How does a binder grip a surface where nonpolar side chains lie among charged ones? It has to cover the greasy groups while leaving each nearby charge either a partner or access to water. This site on large ribosomal subunit protein eL33, from Thermoprotei, poses that problem to a nanobody.

Target sequence: MSEQQTKHIRGVIMGYRRGSNTQYNNQVLVKVFIEPKLVGTLVGAKVIASDRYGNVYRGKIIRIHSFNKSIAVVVFKPNIPGQMIGQLVTIIPRR

Starting nanobody: QVQLQESGGGLVQAGGSLRLSCAASGITFSRYAMAWYRQTPGKQRERIAIIVDKDLRFYVDSVKGRFTISRDDAKNTMYLQMNSLIPEDTAVYYCNLDLYRGYTVTDFWGRGTQVTVSS

The two are predicted to dock like this:
């Protein structure tokens, strides 16, 4: 039996987006584990993150921050706390 | 088919260093994420370091500044340099690889290598 398992696309939370006058704690940068040429197809994809206490944070990719680096902007509800930086997320493409 | 082989584990005194290696065979692409996990008996496996592409690295707080993850794509090998070891680092260390191509992610695990840090 093969040890291969197909999984949803993964990513890692890199940090918050910051505005000049307003901190939008619900907007985060996520490095997406996908070929750069495909990252644009993930706009609108659902993003799921969990903390170690079982809390679930649901978000959506609203745009691509860097195509070359496969970095997306994700809006989460509820807001991602700062200790989630460096944690993995699951990315579910739209159908 | 992809296979992972860890090496470099063993017994070391506290304050010492080890370098773990994870050689990957069967990869025809350089698009993957690799991670080191460790596990003590009775506890869940913990991811302690991850490298994505060439240069994006994250570490858990307990190993920051002491451990360094790196990879050599020419050899399809990932390394974990472990410095300033403490007895709490005693664990089985596992190599993990997520191979991604298109929208498909396939993950692979090594068999693990024991690291024992004596006081």
């Amino acid at each position: 039996m093969s040890e291969q398992q197909t999984k949803h696309i993964r990513g890692v939370i890199m940090g918050y987006r910051r505005g000049s006058n307003t901190q939008y704690n619900n907007q985060v940068l996520v490095k997406v584990f996908i070929e750069p040429k495909l990252v644009g197809t993930l706009v609108g994809a659902k993003v799921i993150a969990s903390d170690r206490y079982g809390n679930v944070y649901r978000g959506k990719i609203i745009r691509i921050h860097s195509f070359n680096k496969s970095i997306a902007v994700v809006v989460f509800k509820p807001n991602i706390p700062g200790q989630m930086i460096g944690q993995l997320v699951t990315i579910i493409p739209r159908r | 088919q992809v296979q992972l082989q860890e090496s470099g584990g063993g017994l070391v005194q506290a304050g010492g260093s080890l370098r773990l290696s994870c050689a990957a065979s069967g990869i025809t692409f350089s698009r993957y994420a690799m991670a080191w996990y460790r596990q003590t008996p009775g506890k869940q496996r913990e991811r302690i370091a991850i490298i994505v592409d060439k240069d994006l690295r994250f570490y858990v707080d307990s190993v920051k500044g002491r451990f360094t993850i790196s990879r050599d794509d020419a050899k399809n090998t990932m390394y974990l340099q472990m410095n300033s070891l403490i007895p709490e680092d005693t664990a089985v260390y596992y190599c993990n690889l997520d191979l991604y191509r298109g929208y498909t992610v396939t993950d692979f695990w090594g068999r693990g290598t024991q690291v024992t840090v004596s006081s």

All structures and binding effects here are computed, and would need testing by experiment. Numbering is sequential along each chain, with no antibody scheme. Each variant is made from and compared with the incumbent, the best design so far.

## Variant 1

In the binder's CDR3, Gly102 makes a backbone hydrogen bond to target Glu35, and Thr106 rests against target Gln4. What do G102L and T106N do together?

Prediction: The variant comes out far behind, and the starting design stays. No reliable bound structure emerges, so contacts cannot explain the loss, and neither change can be blamed alone.

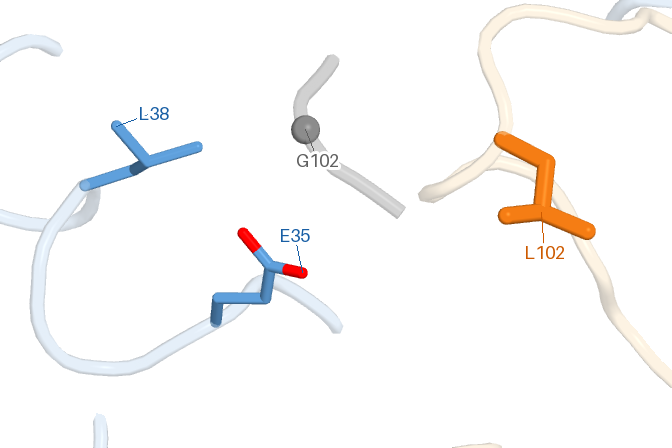
G102L is overlaid on the earlier pose near target Glu35 and Leu38, with the old side chain gray, the new one orange and target residues blue. These views use one predicted model apiece and draw its polar contacts as dashes; only those that persist from model to model count as bonds in the text.

## Variant 2

Binder Val105, in CDR3, only grazes target Thr6, His8 and Ile9. How does V105T fare?

Prediction: The modelled interface improves, and this becomes the incumbent. Thr105 makes a backbone-to-backbone hydrogen bond with target Lys7 and lies against target Arg10. Trading a methyl for a hydroxyl probably suits this polar stretch. Elsewhere, binder Arg47 gains a hydrogen bond to target Gln87 and binder Phe58 reaches target Ile85, while binder Ile50 leaves target Phe33.

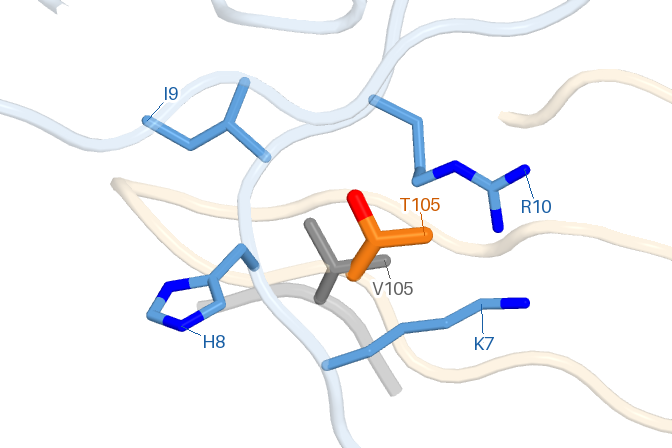
V105T is shown with target Lys7, His8, Ile9 and Arg10.

## Variant 3

Binder Ala33, in CDR1, sits against target Phe33, while Asp98, in CDR3, scarcely reaches target Arg10 and Phe33. What follows from A33P with D98E?

Prediction: The pair is computed to be favorable, and both changes join the incumbent. Pro33 keeps the contact with target Phe33, Glu98 forms a salt bridge with target Arg10, and binder Thr105 gains a hydrogen bond to the backbone of target His8. Glutamate's extra methylene plausibly brings its charge within reach, and proline may stiffen CDR1, but their contributions cannot be separated.

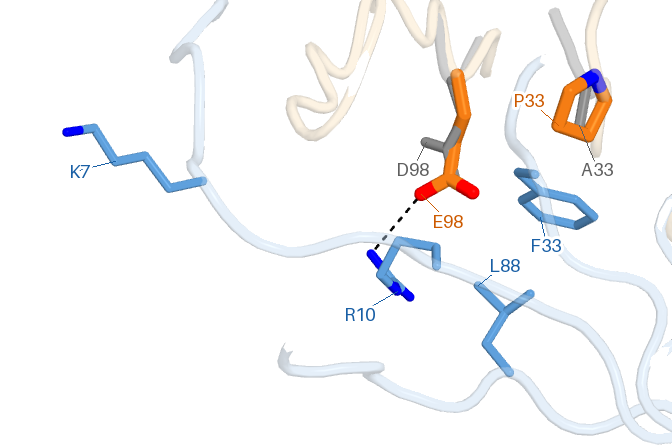
D98E and A33P appear with target Lys7, Arg10, Phe33 and Leu88.

## Variant 4

Binder Asp107, in CDR3, brushes target Glu3, Gln4 and Arg10. What does lengthening it through D107E do?

Prediction: The modelled interface holds level, and the incumbent stays. Glu107 only skims target Ser2, Gln4 and Arg10, apparently finding no firm partner.

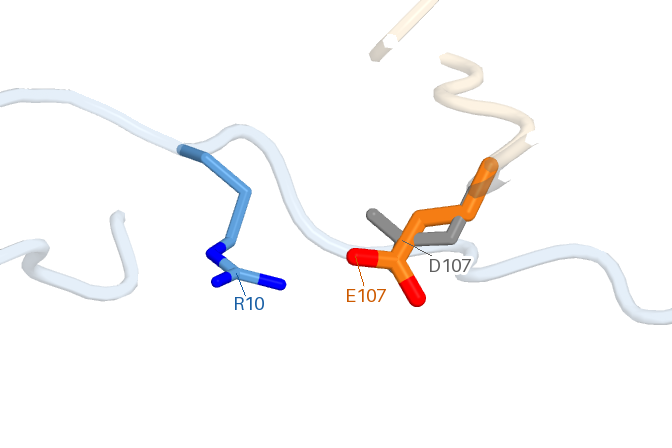
D107E is shown beside target Arg10.

## Variant 5

Binder Thr104, in CDR3, leans on target Gln5. What happens when T104V replaces its hydroxyl with a methyl?

Prediction: The change is predicted to be harmless, but is not kept. Val104 has only glancing contact with target Thr6 and Lys7, suggesting that the old contact contributes little.

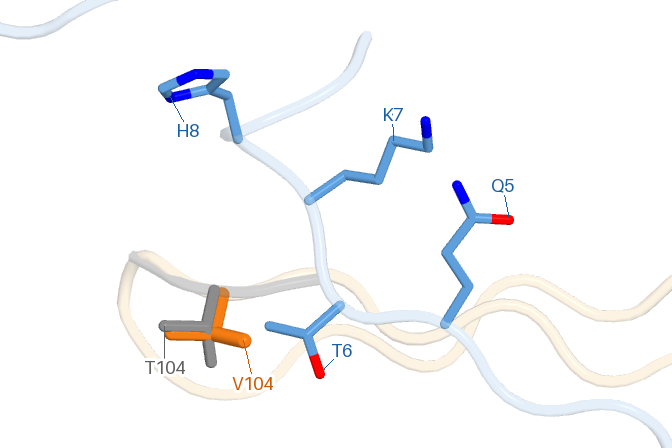
T104V appears with target Gln5, Thr6, Lys7 and His8.

## Variant 6

Binder Arg31, in CDR1, touches target Pro36 in the starting design but has no steady partner in the incumbent. What is the effect of R31K?

Prediction: It is computed to be neutral and is left out. Lys31 keeps the charge and likewise lacks a partner.

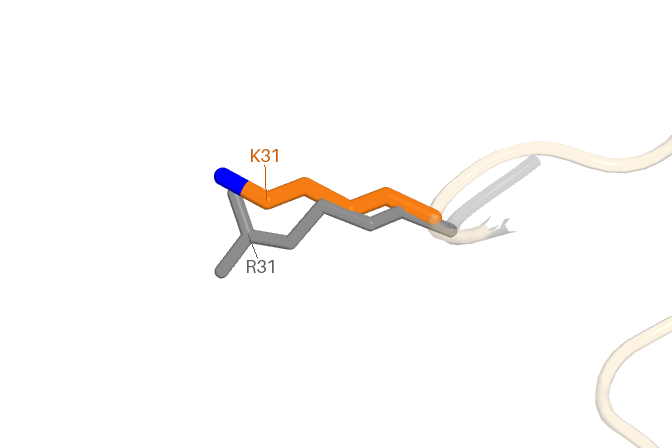
R31K is shown with no target residue near enough to draw.

## Variant 7

Binder Arg57, in CDR2, makes no lasting target contact. How does removing its charge with R57I turn out?

Prediction: The variant comes out level with the incumbent, which remains. Ile57 is also unengaged. Binder Asp53 loses its salt bridge to target Lys31, while binder Asp107 and Trp109 gain contacts with target Lys7 and Ser2, respectively, perhaps in compensation.

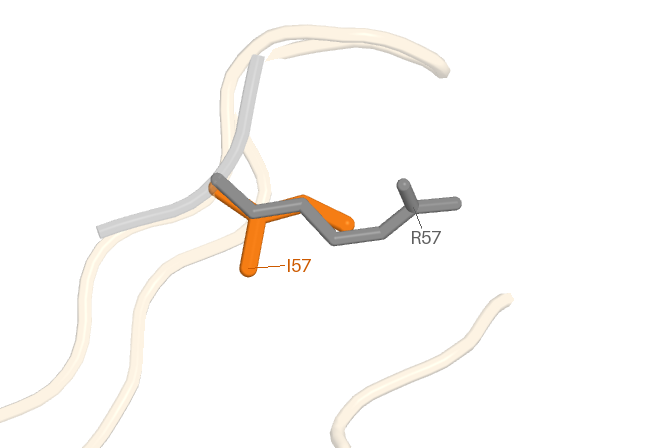
R57I appears with no target residue within drawing range.

## Variant 8

In CDR3, binder Arg101 grazes target Glu35, and binder Asp107 brushes target Glu3, Gln4 and Arg10. What comes of R101S with D107E?

Prediction: The modelled interface is about as good as before, and neither change is retained. Both new residues keep the same faint contacts, so Arg101 seems to gain little from the opposite charge nearby.

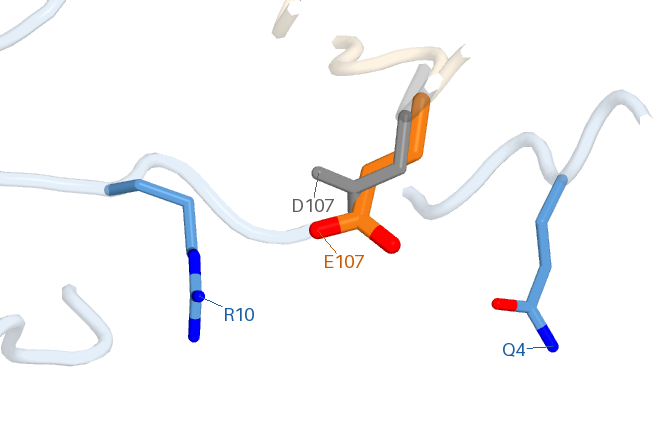
D107E is shown with target Gln4 and Arg10.

## Variant 9

Binder Phe58, in CDR2, lies across target Val12, Ile85 and Gly86. What does the small, polar replacement F58S do?

Prediction: The modelled interface deteriorates sharply, so Phe58 stays. Ser58 touches target Gly86 and hydrogen-bonds to its backbone, but leaves Val12 and Ile85. Binder Leu56 and Thr105 also lose their packing against target Met14 and Arg10, respectively, although new contacts form at the target's N-terminus. A hydrogen bond probably cannot repay the loss of a ring covering nonpolar surface.

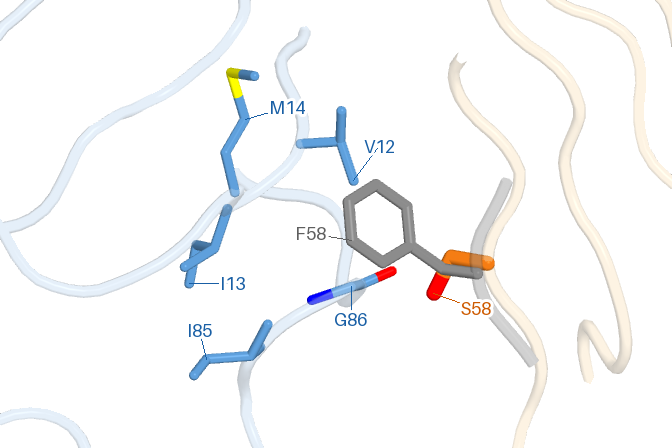
F58S appears with target Val12, Ile13, Met14, Ile85 and Gly86.

## Variant 10

In the incumbent's CDR3, Thr106 only skims target Gln4 and Gln5. How does T106V fare?

Prediction: The change is computed to be neutral and is not adopted. Val106 settles against target Gln4, but a nonpolar contact with this polar residue seems to add little.

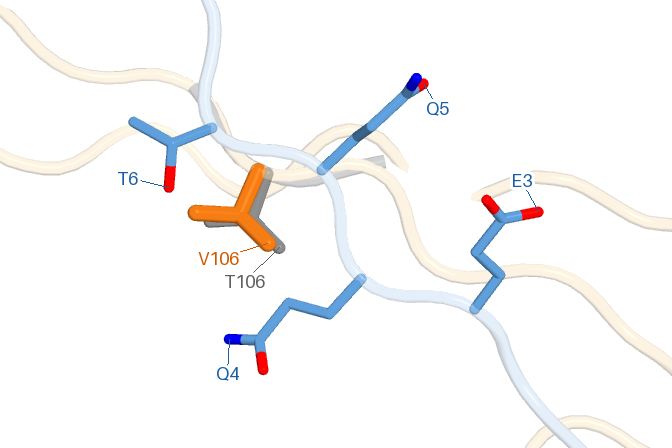
T106V is shown with target Glu3, Gln4, Gln5 and Thr6.

## Variant 11

Binder Arg31 has no steady partner, and binder Arg101 lightly touches target Glu35. What happens when R31K and R101S are combined?

Prediction: The pair is predicted to be harmless, leaving the incumbent in place. Lys31 remains free and Ser101 still grazes Glu35, which suggests both are peripheral. Binder Thr106 gains packing against target Gln5 without evident benefit.

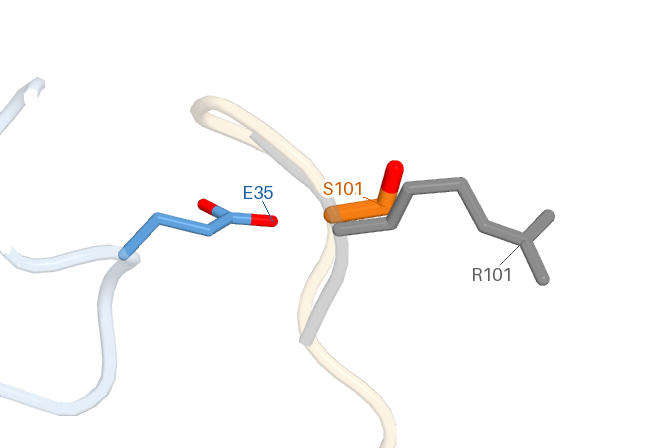
R101S appears beside target Glu35.

## Variant 12

Binder Thr104 rests on target Gln5, while binder Asp107 brushes target Glu3, Gln4 and Arg10. What do T104V and D107E do together?

Prediction: The variant comes out about even and is set aside. Val104 skims target Thr6 and Lys7, while Glu107 forms a salt bridge with target Lys7 and a backbone hydrogen bond with target Gln5. Binder Leu4 and Trp109 also hydrogen-bond to target Ser2. Bonds to this possibly mobile terminus may barely repay the cost of ordering it.

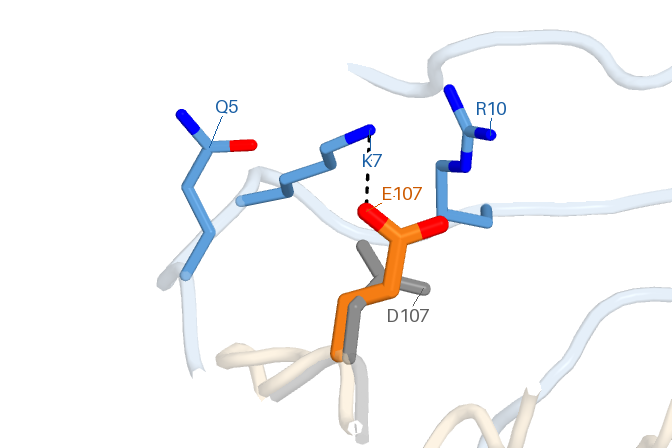
D107E is shown with target Gln5, Lys7 and Arg10.

## Variant 13

Binder Phe108, in CDR3, has slight contact with target Glu3. What follows when F108A removes its ring?

Prediction: The modelled interface neither improves nor deteriorates, and the incumbent stands. Ala108 has no steady target contact, and the ring presumably covered little target surface.

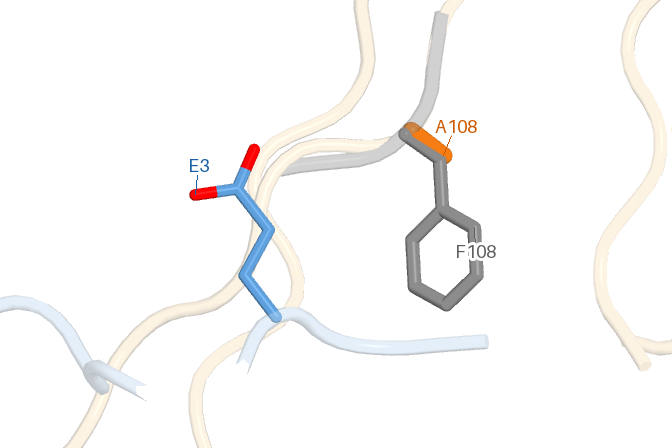
F108A appears near target Glu3.

## Variant 14

Binder Gly102 hydrogen-bonds through its backbone to target Glu35. What does adding a side chain with G102N do?

Prediction: The change is predicted to be harmless, though it is not carried forward. Asn102 keeps the bond, and both it and binder Tyr103 touch target Leu38. Glycine thus appears dispensable, and the loss in variant 1 could reflect leucine specifically, T106N or their combination.

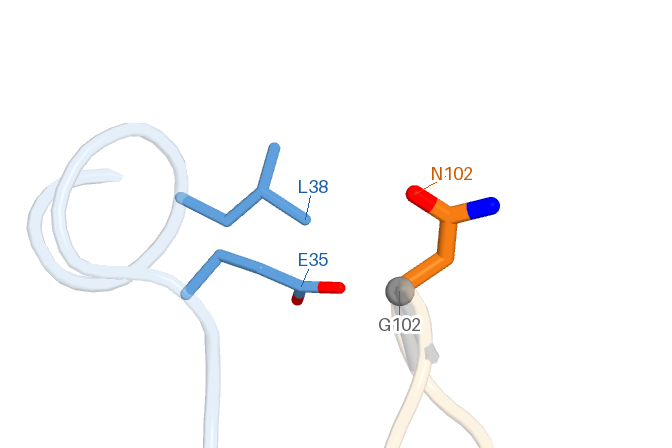
G102N is shown with target Glu35 and Leu38.

## Variant 15

Binder Tyr100, in CDR3, lies along target Phe33, Ile34 and Glu35. How does Y100D turn out?

Prediction: The change is computed to be strongly unfavorable, so Tyr100 stays. Asp100 retains only target Phe33, which binder Glu98 now also touches. The likely costs are lost aromatic coverage and a negative charge placed near target Glu35.

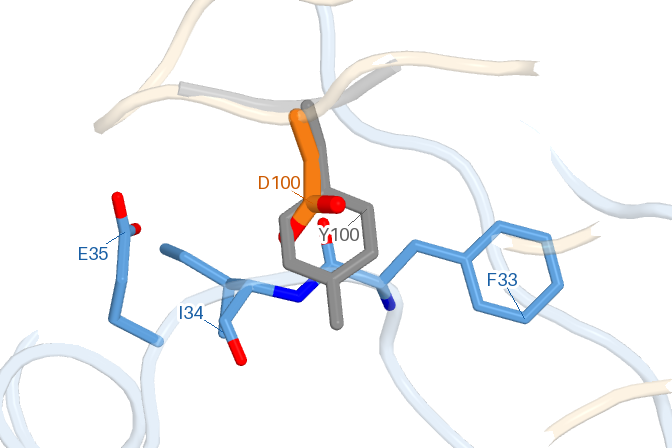
Y100D appears with target Phe33, Ile34 and Glu35.

## Variant 16

In the binder's CDR3, Leu99 has no lasting target contact, and Asp107 grazes target Glu3, Gln4 and Arg10. What results from L99A with D107E?

Prediction: The pair comes out level, and the incumbent remains. Ala99 is unengaged, while Glu107 again bonds to the backbone of target Gln5 and forms a salt bridge with target Lys7. As in variant 12, these contacts seem to bring little net gain.

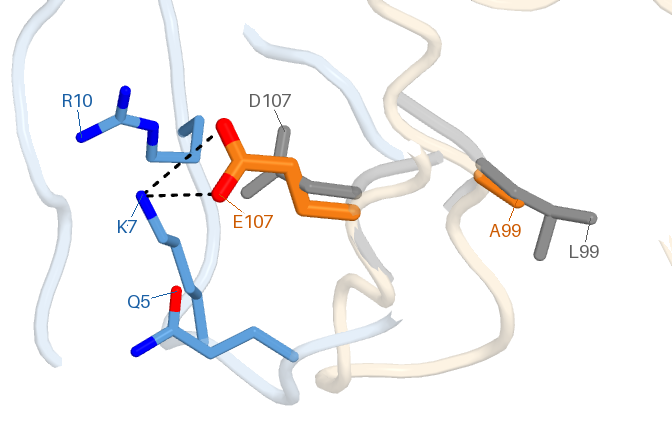
D107E and L99A are shown with target Gln5, Lys7 and Arg10.

## What the target wants

The best design is variant 3, which carries A33P, D98E and V105T and comes out far ahead of the start in the prediction, with a confidently modelled interface.

Final sequence: QVQLQESGGGLVQAGGSLRLSCAASGITFSRYPMAWYRQTPGKQRERIAIIVDKDLRFYVDSVKGRFTISRDDAKNTMYLQMNSLIPEDTAVYYCNLELYRGYTTTDFWGRGTQVTVSS

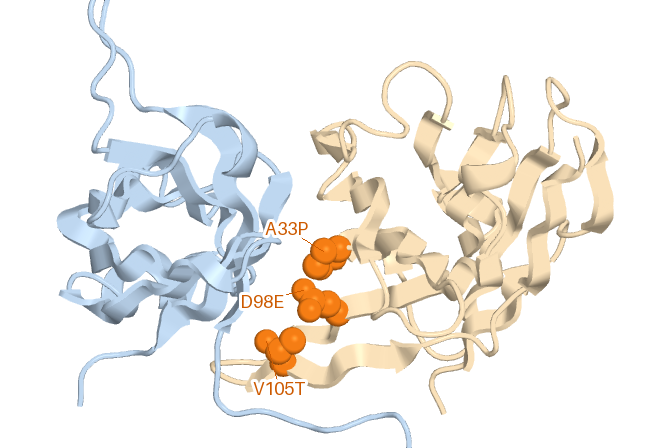
The final complex shows the target in pale blue and the binder in pale orange, with side chains that differ from the start as orange spheres.

The predictions favor aromatic side chains at binder positions 58 and 100, covering target Val12 and Ile85 on one patch and Phe33 and Ile34 on another. They also favor threonine at 105, hydrogen-bonded in the final model to target Thr6 and His8, and the pairing of Pro33 against target Phe33 with Glu98 bridging to target Arg10.

Binder Tyr103 against target Ile9, Ile34 and Leu42, and binder Val52, Asp53 and Leu56 around target Lys31, add to the modelled interface, though no variant replaces them.

The changes tried at binder positions 31, 57, 99, 101, 104, 107 and 108 offer no predicted gain, even when new bonds appear. The predictions argue against combining G102L with T106N, and against trading the ring at 58 or 100 for a small polar or charged group.